Student: How does a binder grip a helical surface where exposed valine and phenylalanine side chains lie among hydroxyls and acids? The target is bacterial D-alanine--poly(phosphoribitol) ligase subunit 2.

Target sequence: MKKMIVSILSEIRPEFDFDKETNFISGGFLDSFDLVSLVTSLDEQFGISIDGTDILPENFESIEAIENLLKKNGIQ

Starting minibinder, 93 residues: SNIEKMVELLAEIREAAKNEPGDVRSLMEELADEADSVSDLEEAMLEAIDEGLISPNFAMLLTNVIKMEYGDTKFDVEELDELYDKLEEKANQ

Here is the predicted structure of the unmutated complex.
Amino acid sequence: MKKMIVSILSEIRPEFDFDKETNFISGGFLDSFDLVSLVTSLDEQFGISIDGTDILPENFESIEAIENLLKKNGIQ
Amino acid sequence: SNIEKMVELLAEIREAAKNEPGDVRSLMEELADEADSVSDLEEAMLEAIDEGLISPNFAMLLTNVIKMEYGDTKFDVEELDELYDKLEEKANQ
């Protein structure tokens, strides 16, 4: 799960290393527009449809936050 | 018309999200700039869905991002929430 998430993030923003970072959005590593590509890639990669009510900055601020969002959508 | 341009932008955003992530920001900014209202966004999104250019789920995603960037500045959050609900209903058909 983590390696796939890091791979997706690296495709969107290759200049940053997301493996150890937090504050993805609040720290300026991602913006809200990057969420279009991120959510699209997560939905396709994992075969899910992330609920729009969960598309909030805090759910995308770290690898752990994204993993929790995927687990909410049934991904182990 | 501005609706026709917005439909083209929606299709371009969908393709950029898959193939050219670096293009998404400027295209989203163009879309927001072209729309005079949430009603324009709705009309363009429904037309793009009818033409098979985007899915209702993708339109819902864009609506949420627009809410995050432009909510209660250019676009009314309540109207964006109503648009989201309409798109969700369409996705369930």
């Amino acid at each position: 799960m983590k390696k796939m998430i890091v791979s997706i993030l690296s495709e969107i923003r290759p200049e940053f290393d997301f493996d150890k970072e937090t504050n993805f959005i609040s720290g300026g590593f991602l913006d809200s527009f990057d969420l279009v590509s991120l959510v699209t890639s997560l939905d396709e990669q994992f075969g899910i449809s992330i609920d729009g009510t969960d598309i909030l900055p805090e759910n995308f601020e770290s690898i752990e936050a994204i993993e929790n969002l995927l687990k909410k959508n049934g991904i182990q | 018309s501005n609706i026709e341009k917005m439909v083209e932008l929606l299709a371009e955003i969908r393709e950029a999200a898959k193939n050219e992530p670096g293009d998404v920001r400027s295209l989203m900014e163009e879309l927001a700039d072209e729309a005079d209202s949430v009603s324009d966004l709705e009309e363009a999104m429904l037309e793009a869905i009818d033409e098979g250019l985007i899915s209702p789920n993708f339109a819902m995603l864009l609506t949420n991002v627009i809410k995050m960037e432009y909510g209660d500045t250019k676009f009314d959050v309540e109207e964006l929430d109503e648009l989201y609900d309409k798109l969700e209903e369409k996705a369930n058909q």

Tutor: It has to cover the greasy groups while leaving the polar ones a partner or access to water. Here, binder helices 2 and 4 cover target Phe33 and Val36, helix 1 meets target Thr40 and Glu44, and helix 5 reaches target Gly52. All structures and binding effects are computed from modelled interfaces, not measured.

Student: The first design combines p.Glu4Pro, p.Lys18Leu and p.Tyr84Phe. In helix 1, Glu4 has no lasting contact and Lys18 forms a salt bridge with target Glu44. Tyr84, in helix 5, hydrogen-bonds to the backbone of target Gly52.

Tutor: The predicted effect is positive, so this becomes the baseline, the design that further swaps build on. Leu18 rests against target Thr40 and Glu44, and Phe84 against target Gly52 and Thr53. Nonpolar packing may suit these spots better than exposed polar bonds, though no single swap can take the credit.

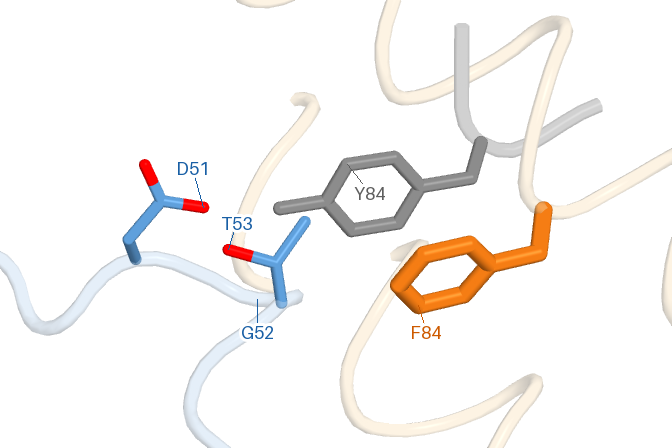
The swap p.Tyr84Phe beside target Asp51, Gly52 and Thr53, with the old side chain gray, the new one orange and target residues blue. Dashes in these pictures mark polar contacts in a single prediction; some don't hold up in repeat predictions, and the text doesn't count them.

Student: What about p.Glu69Met in helix 4? The glutamate hydrogen-bonds to target Ser32 and lies against Phe33.

Tutor: Predicted binding is weaker. Methionine still touches both residues but loses the hydrogen bond, which suggests that the serine hydroxyl needs a good acceptor.

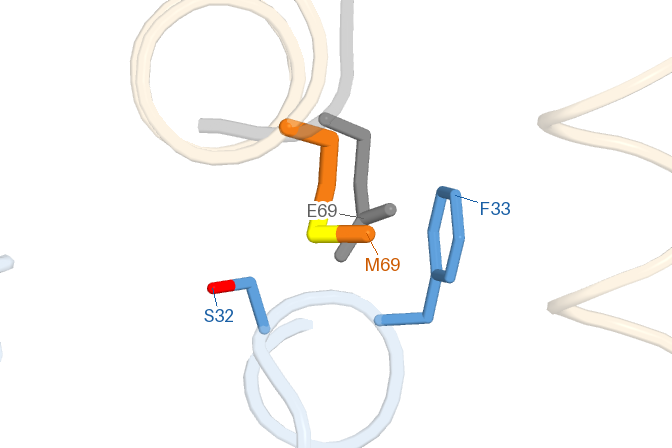
The swap p.Glu69Met beside target Ser32 and Phe33.

Student: And p.Asn2Asp and p.Ser37Ala in binder loops, with p.Glu78Lys in helix 5? None of these positions engages the target.

Tutor: The set is predicted to be neutral and is not kept. The new side chains also stay clear of the target, probably explaining why their charges matter little.

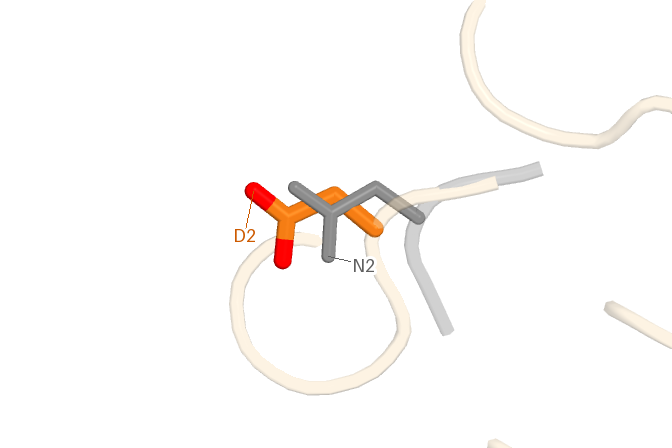
The swap p.Asn2Asp, with no target residue near enough to draw.

Student: Consider p.Leu18Lys, p.Phe58Thr and p.Met60Gln. Leu18 touches target Thr40 and Glu44; in helix 4, Phe58 meets target Val36 and Met60 meets target Gly52.

Tutor: This design is inferior by the score. Lys18 only grazes the leucine's partners, while Thr58 and Gln60 fall out of contact. Trading hydrophobic side chains for polar ones likely loosens the packing.

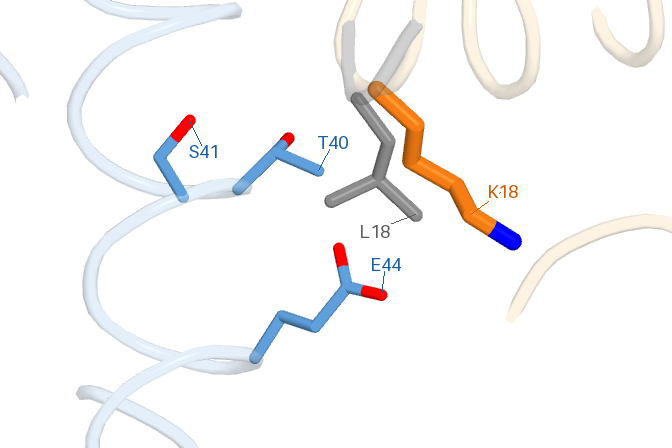
The swap p.Leu18Lys beside target Thr40, Ser41 and Glu44.

Student: What happens with p.Ala17Arg and p.Glu69Lys? Ala17, in helix 1, sits against target Val36 and Thr40, and Glu69 bonds to target Ser32.

Tutor: The pair is predicted to be deleterious. Arg17 gains a salt bridge with target Glu44 but gives up the alanine's packing, and binder Leu18 shifts onto target Ser41. Lys69 loses the serine bond. Either disturbance could outweigh the new bridge.

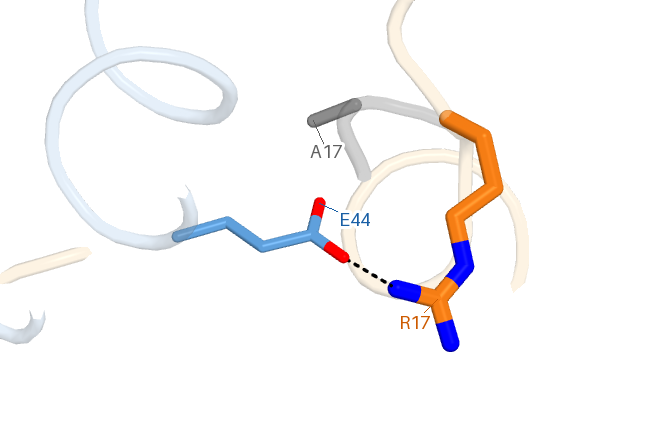
The swap p.Ala17Arg near target Glu44, with the old binder laid onto the new pose.

Student: How does p.Asn64Thr fare? This helix 4 asparagine hydrogen-bonds to the backbone of target Gly52.

Tutor: Predicted binding is much stronger, and this becomes the baseline. Thr64 trades that bond for contact with target Ile55, while binder Arg14 settles against target Thr40. Threonine's methyl group plausibly suits the isoleucine, and a hydrogen bond that competes with water may cost little to lose.

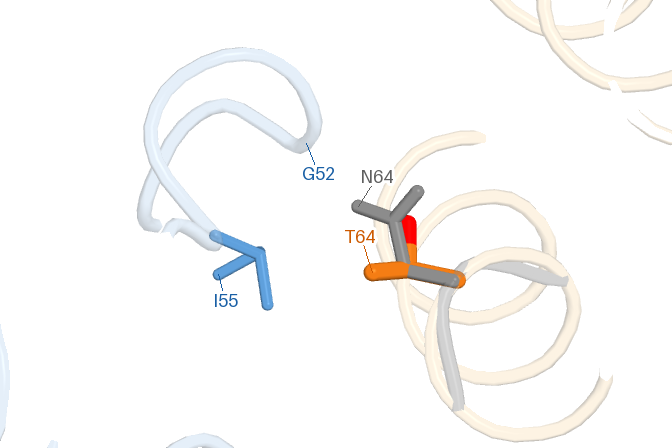
The swap p.Asn64Thr beside target Gly52 and Ile55.

Student: Take p.Arg25Phe, p.Leu62Phe and p.Tyr70Ile. Arg25, in helix 2, pairs with target Asp31 and leans on Phe33. In helix 4, Leu62 meets target Val36 and Tyr70 brushes target Phe33.

Tutor: The predicted effect is strongly negative. Phe25 still meets target Phe33 but cannot form the salt bridge, and neither Phe62 nor Ile70 holds a contact. Lost charge pairing and lost packing may both contribute.

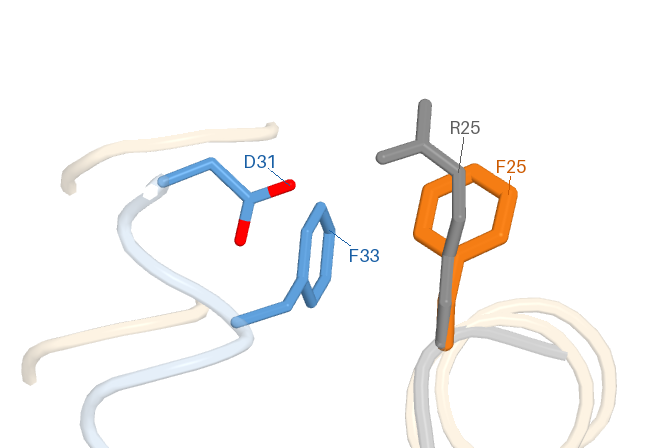
The swap p.Arg25Phe beside target Asp31 and Phe33.

Student: What of p.Ala17Thr alone, where the alanine faces target Val36 and Thr40?

Tutor: Predicted binding is much weaker. Threonine keeps those neighbours and adds target Ser37, but binder Arg14 leaves target Thr40 and binder Pro21 leaves target Ile12. The space seems too tight for a branched side chain, which may push nearby residues away.

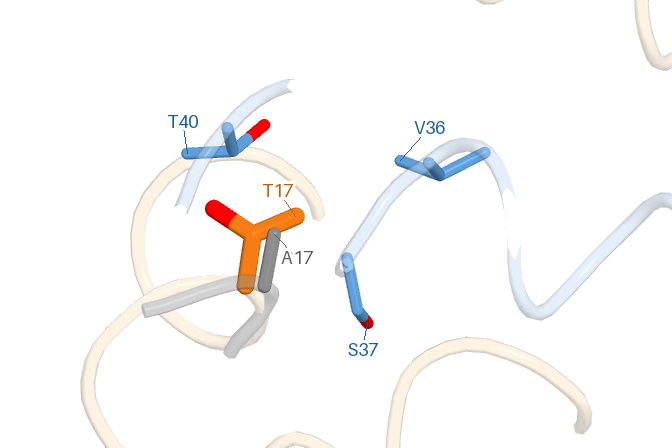
The swap p.Ala17Thr beside target Val36, Ser37 and Thr40.

Student: Another design has p.Arg14Ile, p.Asn57Leu and p.Met68Gln. Arg14, in helix 1, touches target Thr40. In helix 4, Asn57 hydrogen-bonds to target Ser49 and the Gly52 backbone, and Met68 covers target Ser32, Leu35 and Pro57.

Tutor: It is far inferior by the score. Ile14 loses contact, Leu57 merely skims target Ser49, and Gln68 hydrogen-bonds to target Ser32. Losing the asparagine's bonds is a plausible cost, but the effects cannot be separated.

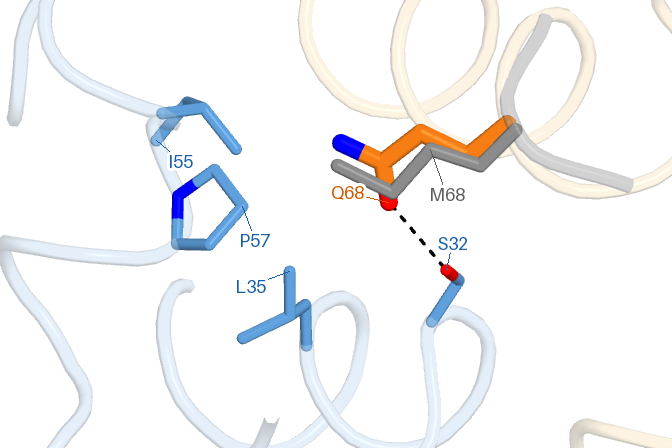
The swap p.Met68Gln beside target Ser32, Leu35, Ile55 and Pro57.

Student: And p.Leu18Ser, p.Pro21Gln and p.Arg25Trp? Leu18 lies on target Thr40 and Glu44, Pro21 in helix 2 meets target Ile12, and Arg25 pairs with target Asp31.

Tutor: Together they are predicted to be deleterious. Ser18 hydrogen-bonds to target Glu44, Gln21 disengages, and Trp25 touches target Phe33 without the salt bridge. The new polar contacts apparently fail to repay those losses.

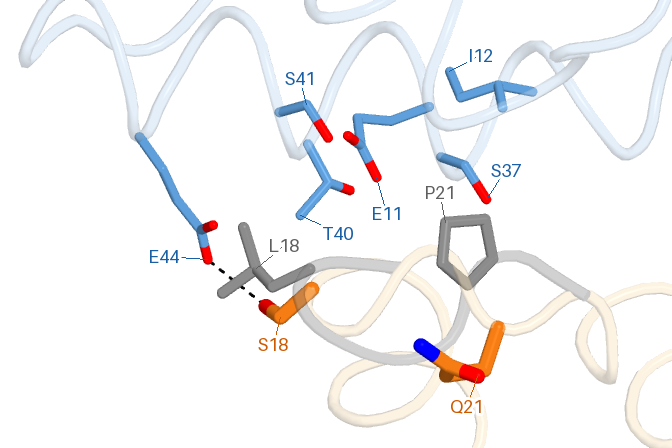
The swaps p.Leu18Ser and p.Pro21Gln with target Ile12, Thr40, Glu44 and their neighbours.

Student: How about p.Ala17Leu, p.Leu18Ile and p.Phe84Ile? The helix 1 pair covers target Val36, Thr40 and Glu44, and Phe84 covers target Gly52 and Thr53.

Tutor: Predicted binding is far weaker. Leu17 adds contact with target Ser37, but neither isoleucine stays on the target. Crowding at binder position 17 may recur, and the isoleucines may have the wrong shape despite being hydrophobic.

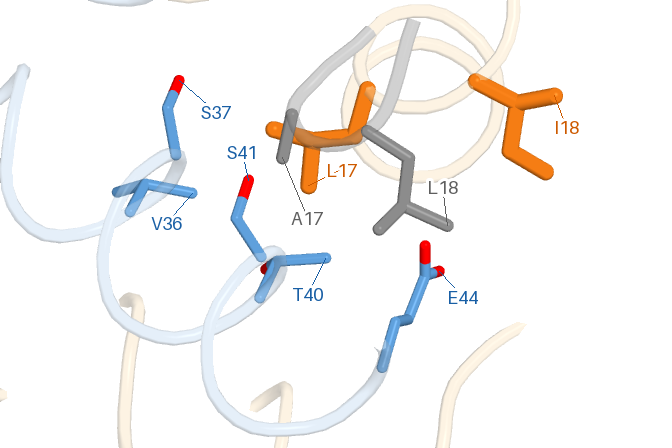
The swaps p.Ala17Leu and p.Leu18Ile with target Val36, Ser37, Thr40, Ser41 and Glu44.

Student: What comes of p.Met68Glu with p.Glu88Asp? Met68 touches target Ser32, Leu35 and Pro57, and Glu88, in helix 5, touches target Thr53.

Tutor: The pair is predicted to be beneficial and joins the baseline. Yet Glu68 only brushes target Ser32, and Asp88 sits near the like charge of target Asp51. The contacts do not explain this gain.

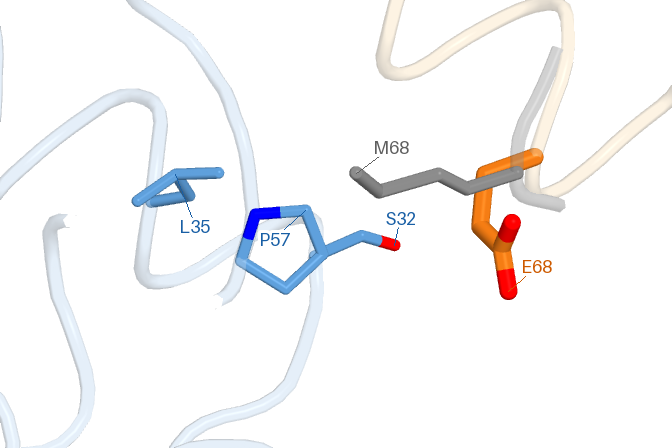
The swap p.Met68Glu beside target Ser32, Leu35 and Pro57.

Student: Consider p.Ala17Ile with p.Phe84Tyr. Ala17 still faces target Val36 and Thr40, and Phe84 faces target Gly52 and Thr53.

Tutor: The predicted effect is large and negative. Ile17 reaches target Ser37, binder Leu18 and Val24 lose packing, and Tyr84 makes only glancing contact. Extra bulk at position 17 may again wedge the surfaces apart, though the tyrosine could share the blame.

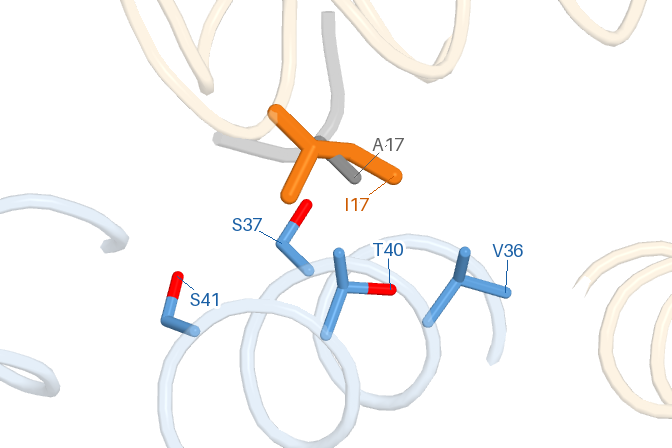
The swap p.Ala17Ile beside target Val36, Ser37, Thr40 and Ser41.

Student: And p.Val65Thr? This helix 4 valine nestles among target Ser32, Phe33 and Val36.

Tutor: It is predicted to be neutral, so valine stays. Threonine keeps the same contacts, probably because its branched shape is nearly identical.

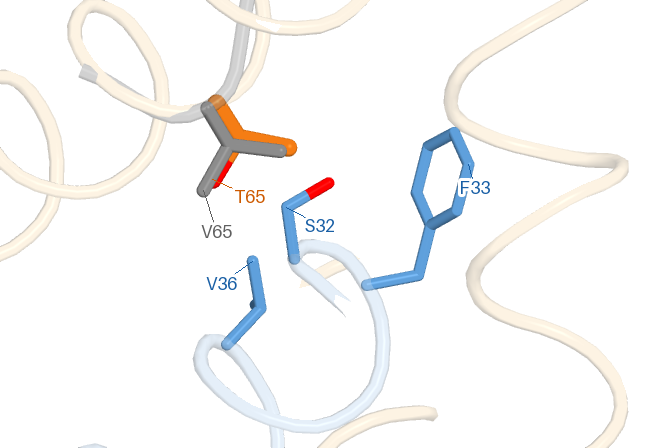
The swap p.Val65Thr beside target Ser32, Phe33 and Val36.

Student: What does p.Leu61Pro do? Leu61, in helix 4, spans target Val36, Val39 and Ile55.

Tutor: Predicted binding is weaker. Proline retains only target Ile55, and binder Ala17, Val24 and Val65 also lose target Val36. Its short ring likely leaves a gap, and its missing backbone NH may disturb the helix.

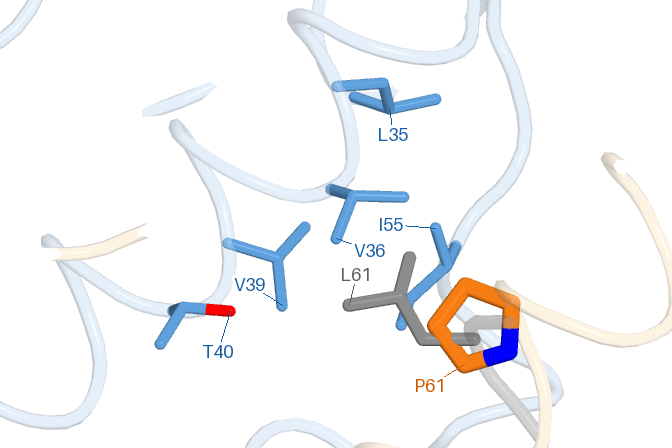
The swap p.Leu61Pro with target Leu35, Val36, Val39, Thr40 and Ile55.

Student: Take p.Val65Arg, p.Glu69Gln and p.Phe84Leu. Val65 meets target Ser32, Phe33 and Val36, Glu69 bonds to that serine, and Phe84 rests on target Gly52 and Thr53.

Tutor: This is predicted to be strongly deleterious. Arg65 bonds to target Ser32 but leaves Phe33, Gln69 touches both without a hydrogen bond, and Leu84 loses contact. The arginine's bond seemingly cannot offset the combined losses.

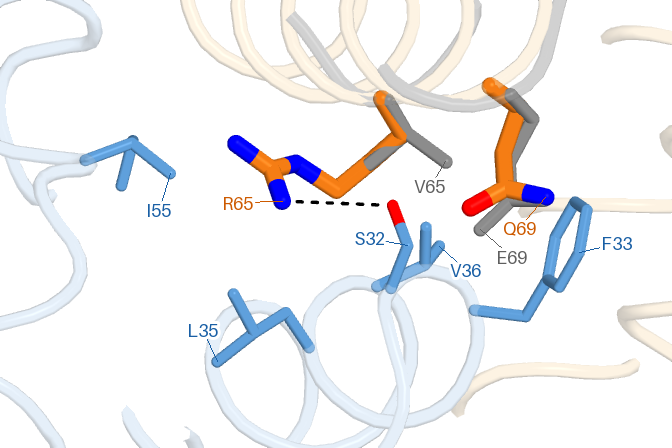
The swaps p.Val65Arg and p.Glu69Gln with target Ser32, Phe33, Leu35, Val36 and Ile55.

Student: What about p.Ala32Val, at a helix 2 position with no regular target partner?

Tutor: Predicted binding is essentially unchanged, and the baseline stands. Valine finds no partner either, so the position presumably lies outside the interface.

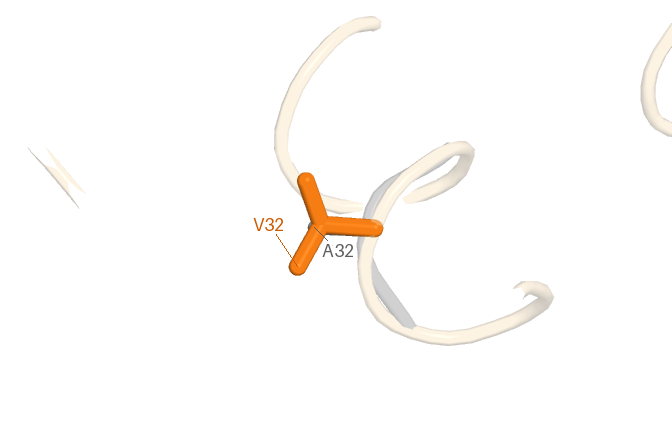
The swap p.Ala32Val, with no target residue within drawing range.

Student: Which design ranks highest overall?

Tutor: The one carrying p.Glu4Pro, p.Lys18Leu, p.Asn64Thr, p.Met68Glu, p.Tyr84Phe and p.Glu88Asp. Its interface is confidently modelled, and its predicted binding is much stronger than the starting design's.

Its sequence: SNIPKMVELLAEIREAALNEPGDVRSLMEELADEADSVSDLEEAMLEAIDEGLISPNFAMLLTTVIKEEYGDTKFDVEELDELFDKLDEKANQ

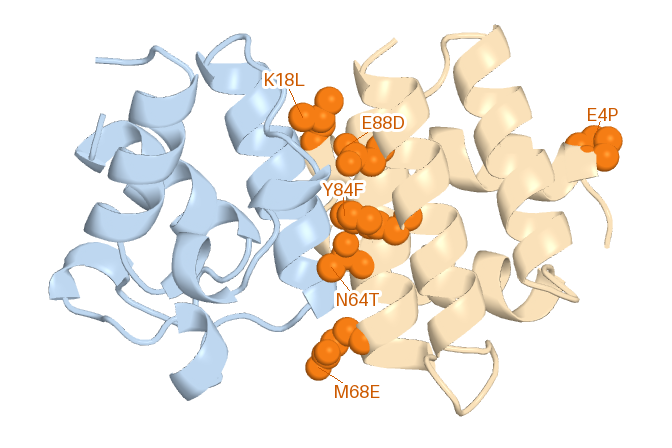
The whole final complex, with the target pale blue, the binder pale orange and side chains that differ from the start as orange spheres.

Student: So what does this target want from a binder?

Tutor: The predictions favor a hydrophobic centre over target Phe33 and Val36, supplied by binder Val24, Met28, Phe58, Leu61, Leu62 and Val65, with threonine tolerated at 65. Binder position 17 is best kept small: every larger replacement for alanine ranks lower, although only threonine is tested alone. Leucine at 18 and phenylalanine at 84 are favored, on evidence from combined swaps. Threonine at 64 gives the clearest single gain, though its contact with target Ile55 does not persist in the final model.

Around that centre, the predictions favor matched polar partners: Glu69 for target Ser32 and, less directly supported, Arg25 for target Asp31 and Asn57 for target Ser49 and Gly52. Binder Glu68 and Asp88 are favored as a pair, for unclear reasons. The things to avoid are bulk at 17, proline at 61, and greasy replacements for those matched polar partners.